Designing a nanobody against a bAvd-like domain-containing protein

The target is a bAvd-like domain-containing protein, or one domain of it: MEDLKIRRKCEEMIAYGYVALRQFPKFERHVLAAEIRGSMWGVLRLIVVCNKRYHKKTTMQDLDAELDLLRSQVRTAFALQYIDLKKYETWSRHIDEIGRMIGGWFKSLSRGAGDA

The starting nanobody, numbered sequentially along its chain, is: QVQLVEYGGGSVQAGGYLRLSCVASGSISDLDWIGWYRQAPGKERELVASIYGGVLIRYADSVKGRFTISRDNAKNTVYLQMNSLKPEDTAVYYCAAFPRRGSHRLYWGQGTQVTVSS

Predicted structure:
């Protein structure tokens, strides 16, 4: 249930990210834009893998790290002015919401870890 | 939590100059990106100048050659020197920043009014 909500939110973030990436300069198509696309899909992949694994701690750590990488890449895109303030704030809100949901997911699993 | 306060706004005649200051409540060296925005009546905020990573400086095309952004870590202050002011520079000027570590939230000052009379 919680994994389905997080997956849906991640897909919404990815859809927004594709809109924002269309504005990047052509020379970034295979560099920063590609790295960001990879990071967005990597977050979704790690959510799916985390849901499938019995022992989730390592995958949750990887997911947290991938989300932080994505945050930094989007912030760098803003700092380089590839995206404007409105796009930066919107994309960052999506990413932050996913981060809060992952944090809640991990806490719920940690409370139940001895039972599993 | 970073608080930013702008100083130095006012009224000047066209061709004049002003220097804006942005004073941070925390250490300015902990801020990774610092920028000046302005908002004219009926218009959206626009980026005027920014410093990223302490070295990458960018200006809006409309202010290149007239405005200079700089920082003074000892005074915990970022400056915007505005020369050859034009009536179209009339706006509320805002300082904005985000820290090098932790938060990805952009922090804003309250703004300072700049009015350039023809």
């Amino acid at each position: 249930m919680e994994d389905l909500k997080i997956r849906r939110k991640c897909e919404e973030m990815i859809a927004y990210g594709y809109v924002a990436l269309r504005q990047f300069p052509k020379f970034e198509r295979h560099v920063l834009a590609a790295e960001i696309r990879g990071s967005m899909w990597g977050v979704l992949r790690l959510i799916v893998v985390c849901n499938k694994r019995y022992h989730k701690k390592t995958t949750m750590q990887d997911l947290d790290a991938e989300l932080d990488l994505l945050r930094s890449q989007v912030r760098t895109a803003f700092a380089l002015q590839y995206i404007d303030l409105k796009k930066y704030e919107t994309w960052s809100r999506h990413i932050d919401e996913i981060g809060r949901m992952i944090g809640g997911w991990f806490k719920s699993l940690s409370r139940g870890a001895g039972d599993a | 939590q970073v608080q930013l306060v702008e100083y130095g706004g006012g009224s000047v005649q066209a061709g004049g100059y002003l220097r804006l200051s942005c004073v941070a409540s925390g250490s300015i060296s902990d801020l990774d990106w610092i920028g000046w925005y302005r908002q004219a009546p009926g218009k959206e905020r626009e980026l005027v100048a920014s410093i990223y990573g302490g070295v990458l400086i960018r200006y809006a095309d409309s202010v290149k050659g007239r405005f200079t952004i700089s920082r003074d870590n000892a005074k915990n202050t970022v400056y915007l020197q505005m020369n050859s002011l034009k009536p179209e520079d009339t706006a509320v000027y805002y300082c904005a920043a985000f820290p090098r570590r932790g938060s990805h939230r952009l922090y804003w000052g309250q703004g300072t009014q700049v009015t350039v009379s023809s």

All structures and changes in binding here are predicted, not measured.

The first trial makes the mutation Y52->H in the nanobody's CDR2, and the variant's predicted affinity is lower than that of the starting design. The tyrosine rests against the target's A79, whereas with histidine the complex cannot be modelled reliably. A smaller, more polar ring may cover the alanine less well, though there is no dependable structure to confirm this.

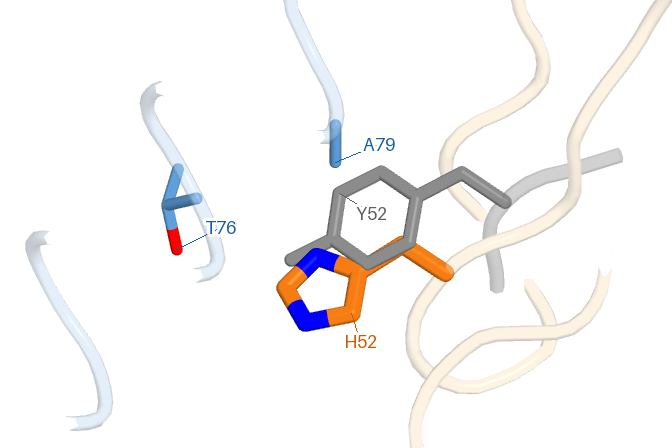
Y52->H near the target's T76 and A79, with the old side chain in gray, the new one in orange and target residues in blue. Each close-up shows one of several predicted models, with close polar atoms joined by dashes; the discussion ignores those that don't recur across predictions.

The next trial pairs S103->E with L106->T in CDR3, giving a far worse predicted binder than the starting design, which remains the best design so far. S103 only grazes the target's R75, and L106 its L85. The variant has no trustworthy placement on the target, so we cannot tell whether the added negative charge, the lost leucine or both are responsible.

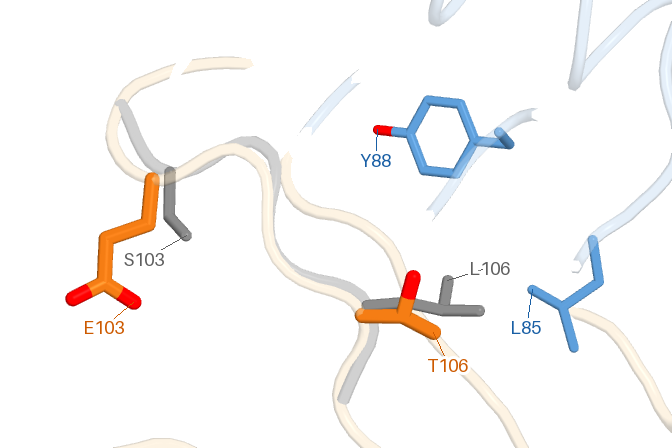
S103->E and L106->T, with the variant laid onto the earlier design's pose and the target's L85 and Y88 shown.

With R58->N in CDR2, the nanobody is predicted to perform better than the best design so far, and the mutation is carried forward. The arginine brushes the target's A79, L80 and Q81, while the asparagine keeps only a light touch on Q81. No new bond explains the gain. Perhaps a short, neutral side chain sits more easily beside this uncharged patch than a long, charged one.

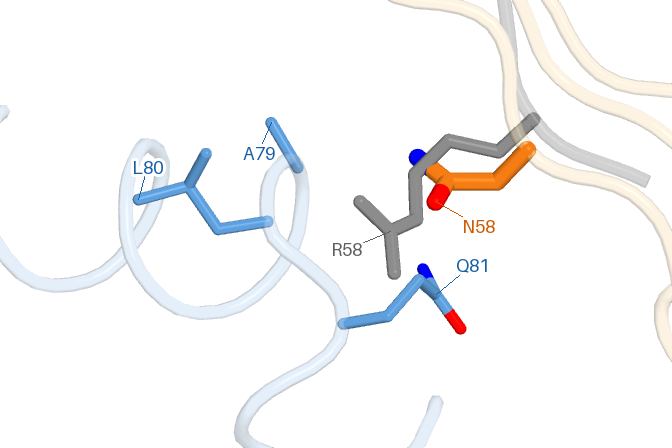
R58->N beside the target's A79, L80 and Q81.

After F98->M in CDR3, predicted binding holds roughly steady, so the best design so far is unchanged. Methionine lies against the same target residues as phenylalanine: R75, F78 and Y88. A flexible hydrophobic side chain can apparently stand in for the ring.

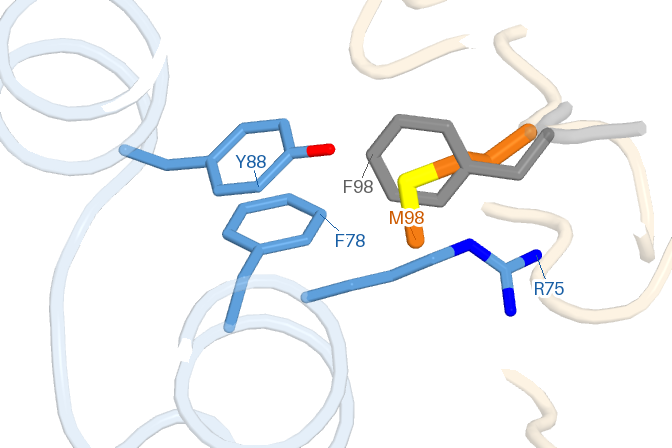
F98->M with the target's R75, F78 and Y88.

The variant carrying Y52->D and L56->G, both in CDR2, has a lower computed affinity than the best design so far and is dropped. Aspartate hardly reaches the target's A79, and glycine loses the leucine's slight contact with L80. The binder's V55 now leans on both target residues, evidently without making up the difference. Less nonpolar cover is a plausible cause, but the mutations cannot be judged separately.

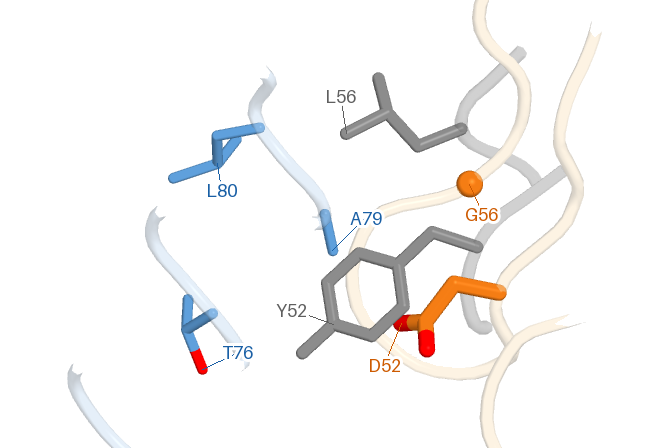
Y52->D and L56->G near the target's T76, A79 and L80.

R101->H in CDR3 gives about as good a predicted binder as the best design so far and is not kept. Neither side chain makes lasting contact with the target, which probably explains the indifference. The binder's N58 settles against the target's Q81, to no evident benefit.

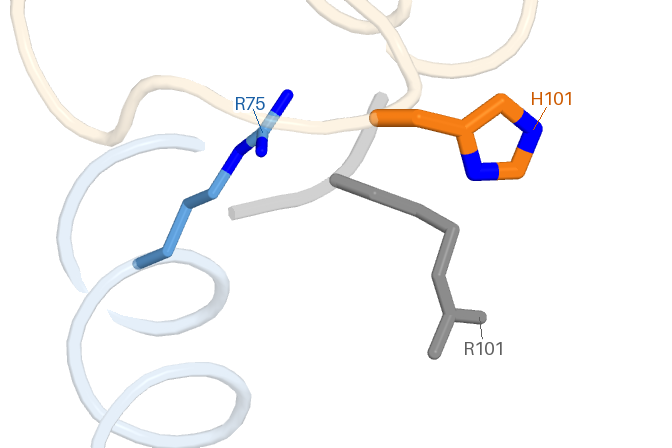
R101->H near the target's R75.

The H104->K form, also altered in CDR3, performs on a par with the best design so far in the prediction, and histidine stays. Both residues hydrogen-bond to the target's Y88 through their backbone. Such a bond needs no particular side chain, and lysine adds no new contact.

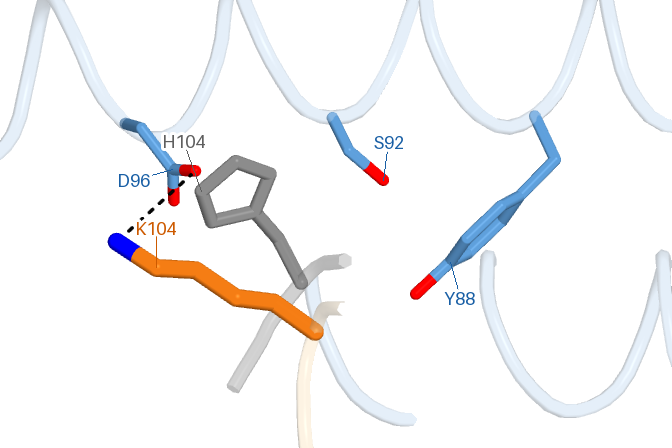
H104->K with the target's Y88, S92 and D96.

With F98->W, predicted binding deteriorates against the best design so far, and the mutation is rejected. Tryptophan meets the target's R75, F78 and Y88 just as phenylalanine does, and the binder's N58 even gains a hydrogen bond to the backbone of the target's A79. The contacts do not explain the loss, though the larger double ring may be awkward to accommodate.

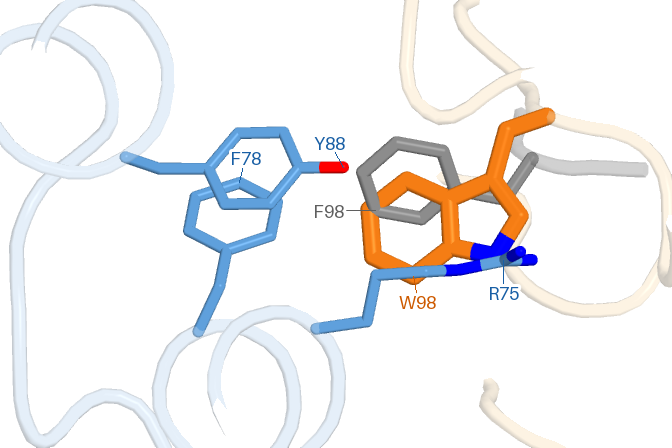
F98->W with the target's R75, F78 and Y88.

Combining Y52->K with L56->E yields a predicted affinity far below that of the best design so far, and neither is kept. Y52 covers the target's A79 and L56 skims its L80, but the variant's binding geometry is too uncertain to read. Charged groups are costly to bury against nonpolar side chains, which may be the trouble with either mutation or both.

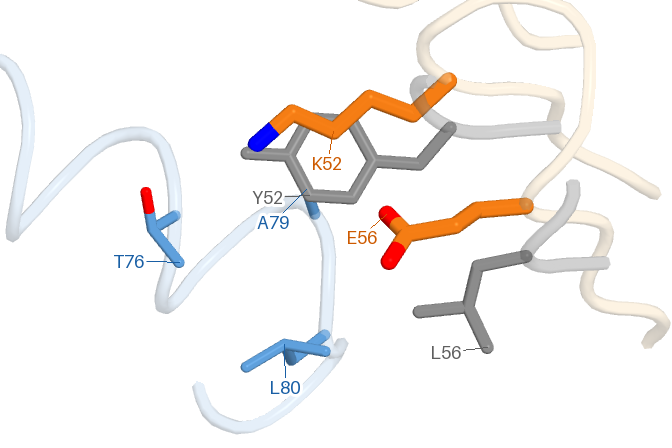
Y52->K and L56->E near the target's T76, A79 and L80.

H104->L makes a far better predicted binder, which becomes the best design so far. Histidine offers mainly its backbone hydrogen bond to the target's Y88. Leucine keeps that bond, adds another from its backbone to D96, and nestles among the target's R71, V74, R75, S92 and I95. Valine, isoleucine and the hydrocarbon stems of arginines can form a greasy pocket, and leucine seems to fill it as histidine and lysine do not.

The neighbouring loop residues engage too: the backbone of the binder's G102 bonds to the target's R75, and S103 bonds to its D96. The target's Q81 gains contact with the binder's N58 and loses it with L47.

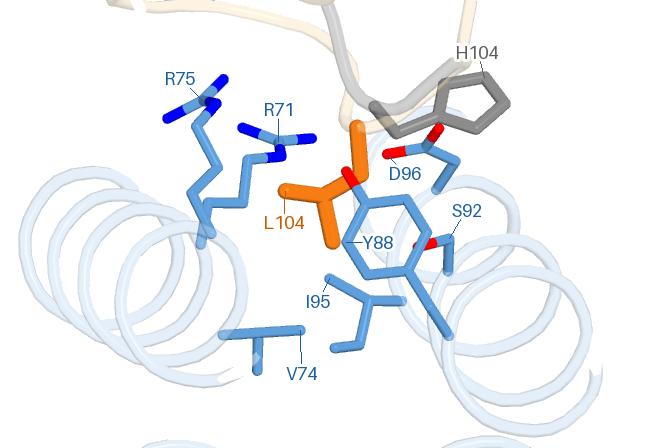
H104->L among the target's R71, V74, R75, Y88, S92, I95 and D96.

The S103->P form is predicted to perform about as well as the best design so far and is not adopted. Proline loses serine's hydrogen bond to the target's D96, but its backbone bonds to R75, and the backbone of the binder's R105 picks up D96. These replacements may offset the loss.

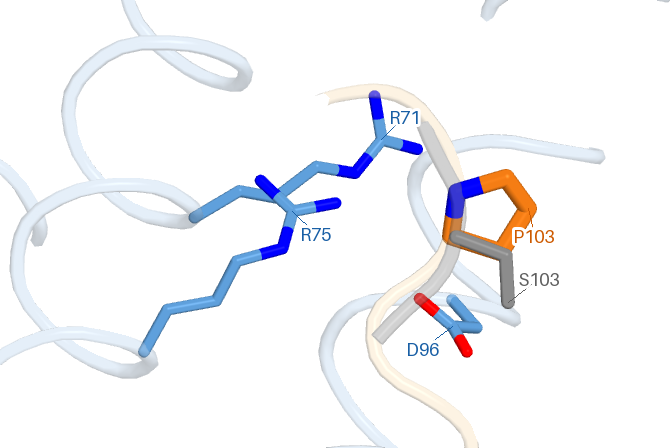
S103->P with the target's R71, R75 and D96.

When S50->L in CDR2 accompanies F98->N, computed binding deteriorates relative to the best design so far, and the pair is set aside. S50 has no persistent contact, and leucine only just reaches the target's A79. N98 stays against the target's R75 but exchanges close contact with F78 and Y88 for a hydrogen bond to Y88. The binder's D32 gains a salt bridge to R75, while its L47 and L56 meet the target's Q81 and A79 respectively. This trial alone cannot show which mutation is costly.

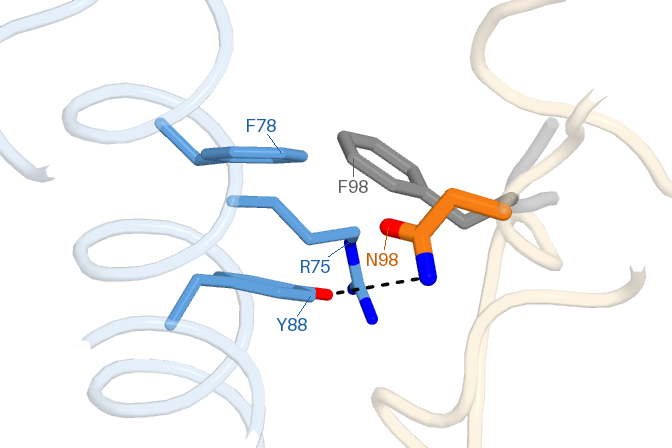
The F98->N site of the double mutant, with the target's R75, F78 and Y88.

With F98->N alone, predicted affinity is about the same as that of the best design so far, which stays in place. Asparagine again lies against the target's R75 and bonds to Y88, and the binder's L56 settles onto the target's L80. The hydrogen bond seems a fair trade for the ring's contacts. This points to S50->L as the liability in the previous trial, at least alongside N98.

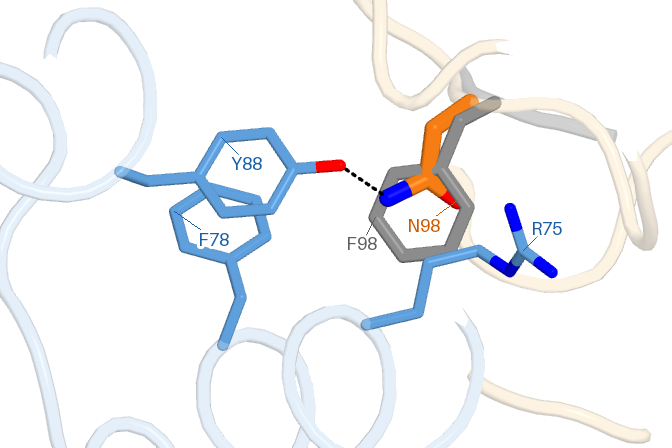
F98->N alone, with the target's R75, F78 and Y88.

Y52->F gives roughly as good a predicted binder as the best design so far, so tyrosine is retained. At this stage tyrosine hydrogen-bonds to the target's T76 and covers A79. Phenylalanine lacks the hydroxyl but rests against both. Taken with the earlier substitutions here, this suggests that the six-membered aromatic ring matters more than the hydrogen bond.

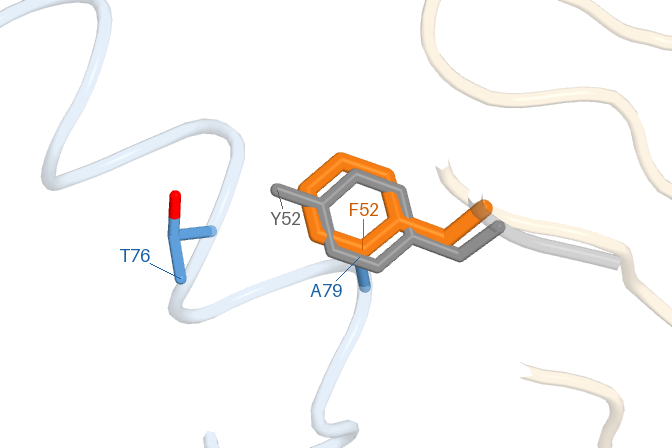
Y52->F with the target's T76 and A79.

The S103->T form performs on a par with the best design so far in the model and is not carried forward. Threonine's hydroxyl preserves the bond to the target's D96. New backbone bonds, from T103 to the target's R75 and from the binder's G102 to its R71, bring no apparent advantage.

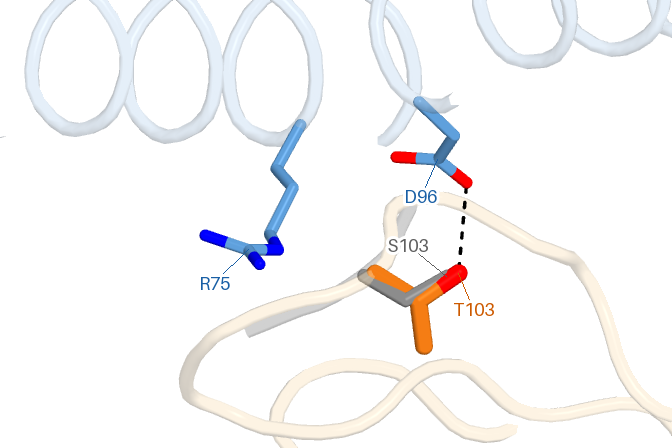
S103->T with the target's R75 and D96.

With L104->R, predicted binding falls far below that of the best design so far, and leucine stays. Arginine keeps the backbone bond to the target's Y88 but loses V74, R75, S92, I95 and D96, and it lies against the like-charged R71. The binder's R100 and G102 lose their backbone bonds to the target's R75, and Y52 loses its bond to T76. A salt bridge from the binder's D32 to R75 and new contacts from L47 and Y52 do not compensate. The vacated pocket is the likely cause, perhaps worsened by charge repulsion.

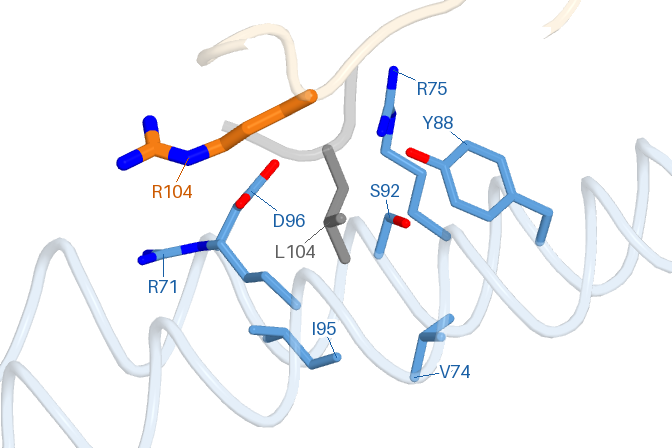
L104->R among the target's R71, V74, R75, Y88, S92, I95 and D96.

The R101->K variant's expected affinity is about the same as that of the best design so far, and arginine is kept. Both side chains are positive and make only glancing contact with the target's R75. As with histidine earlier, little seems to depend on this side chain.

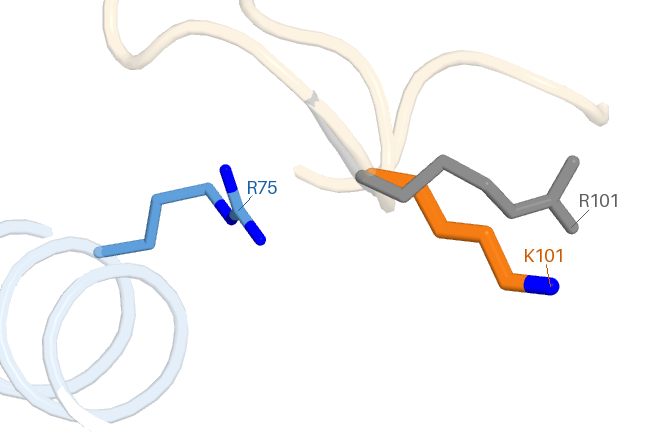
R101->K near the target's R75.

L106->K produces a far worse predicted binder than the best design so far and is discarded. Leucine now sits against the target's F78 and Y88. Lysine reaches both and L85 as well, but brings a charge to a hydrophobic surface, where shedding water is probably costly. The binder's L104 also shifts from the target's V74 toward Y88, and G102 gains a backbone bond to the target's R71. Touching more residues need not mean a better fit.

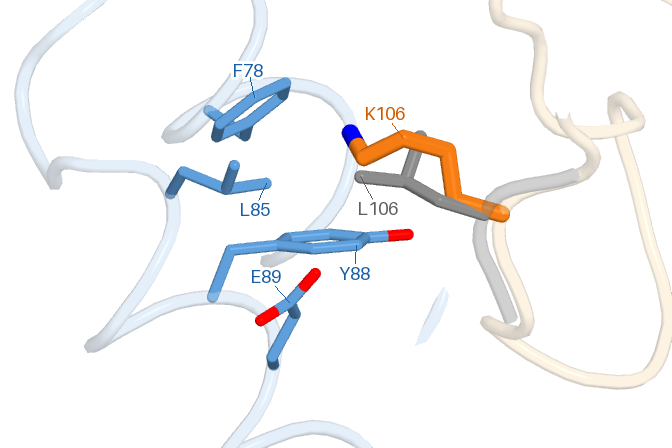
L106->K with the target's F78, L85, Y88 and E89.

With F98->N and P99->M together in CDR3, the nanobody is predicted to perform better than the best design so far, and both are kept. N98 gives up the ring's close contact with the target's R75, F78 and Y88 for a hydrogen bond to Y88. M99, like proline, only skims R75. The binder's D32 now presses against R75 and its framework W108 bonds to the target's E89, while Y52 loses its bond to T76. Since F98->N alone was neutral, P99->M appears to help, at least in this pairing. Removing proline's backbone constraint may let the loop settle differently.

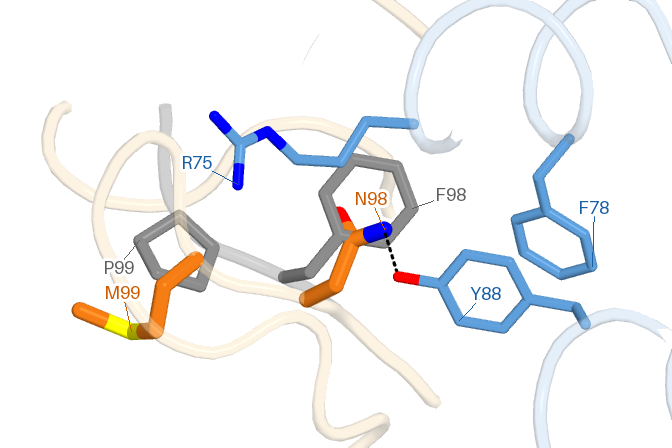
F98->N and P99->M with the target's R75, F78 and Y88.

The best design overall carries R58->N, F98->N, P99->M and H104->L. It has a confidently modelled interface and is predicted to bind far better than the start. Its sequence is: QVQLVEYGGGSVQAGGYLRLSCVASGSISDLDWIGWYRQAPGKERELVASIYGGVLINYADSVKGRFTISRDNAKNTVYLQMNSLKPEDTAVYYCAANMRRGSLRLYWGQGTQVTVSS

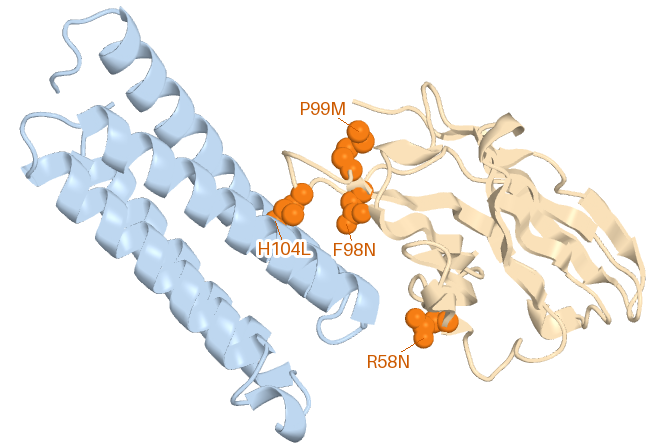
The whole final complex, with the target in pale blue, the binder in pale orange and the side chains that differ from the start as orange spheres.

On this largely helical face of the target, the predictions favor hydrophobic anchors surrounded by hydrogen bonds. Most clearly, they favor leucine at binder position 104, among the target's R71, V74, R75, S92 and I95, and another at 106 against F78. They also favor tyrosine or phenylalanine at 52, over the target's A79. The binder's W33 covers the target's F78 and A79, its Y37 and W108 meet L85, and its D32 forms a salt bridge with R75, though none of these was varied.

Around the anchors, the predictions prefer asparagine to arginine at 58, beside the target's Q81, and favor asparagine at 98, bonded to Y88, when paired with methionine at 99. The CDR3 backbone holds the target's R75, Y88 and D96. Position 103 accepts serine, threonine or proline, and 101 tolerates histidine or lysine.

The predictions argue against positive charge at 104 or 106, tryptophan at 98, histidine at 52 and probably leucine at 50. Charged residues at 52 and 56, glycine at 56, glutamate at 103 and threonine at 106 are also suspect, although they were tried only in pairs.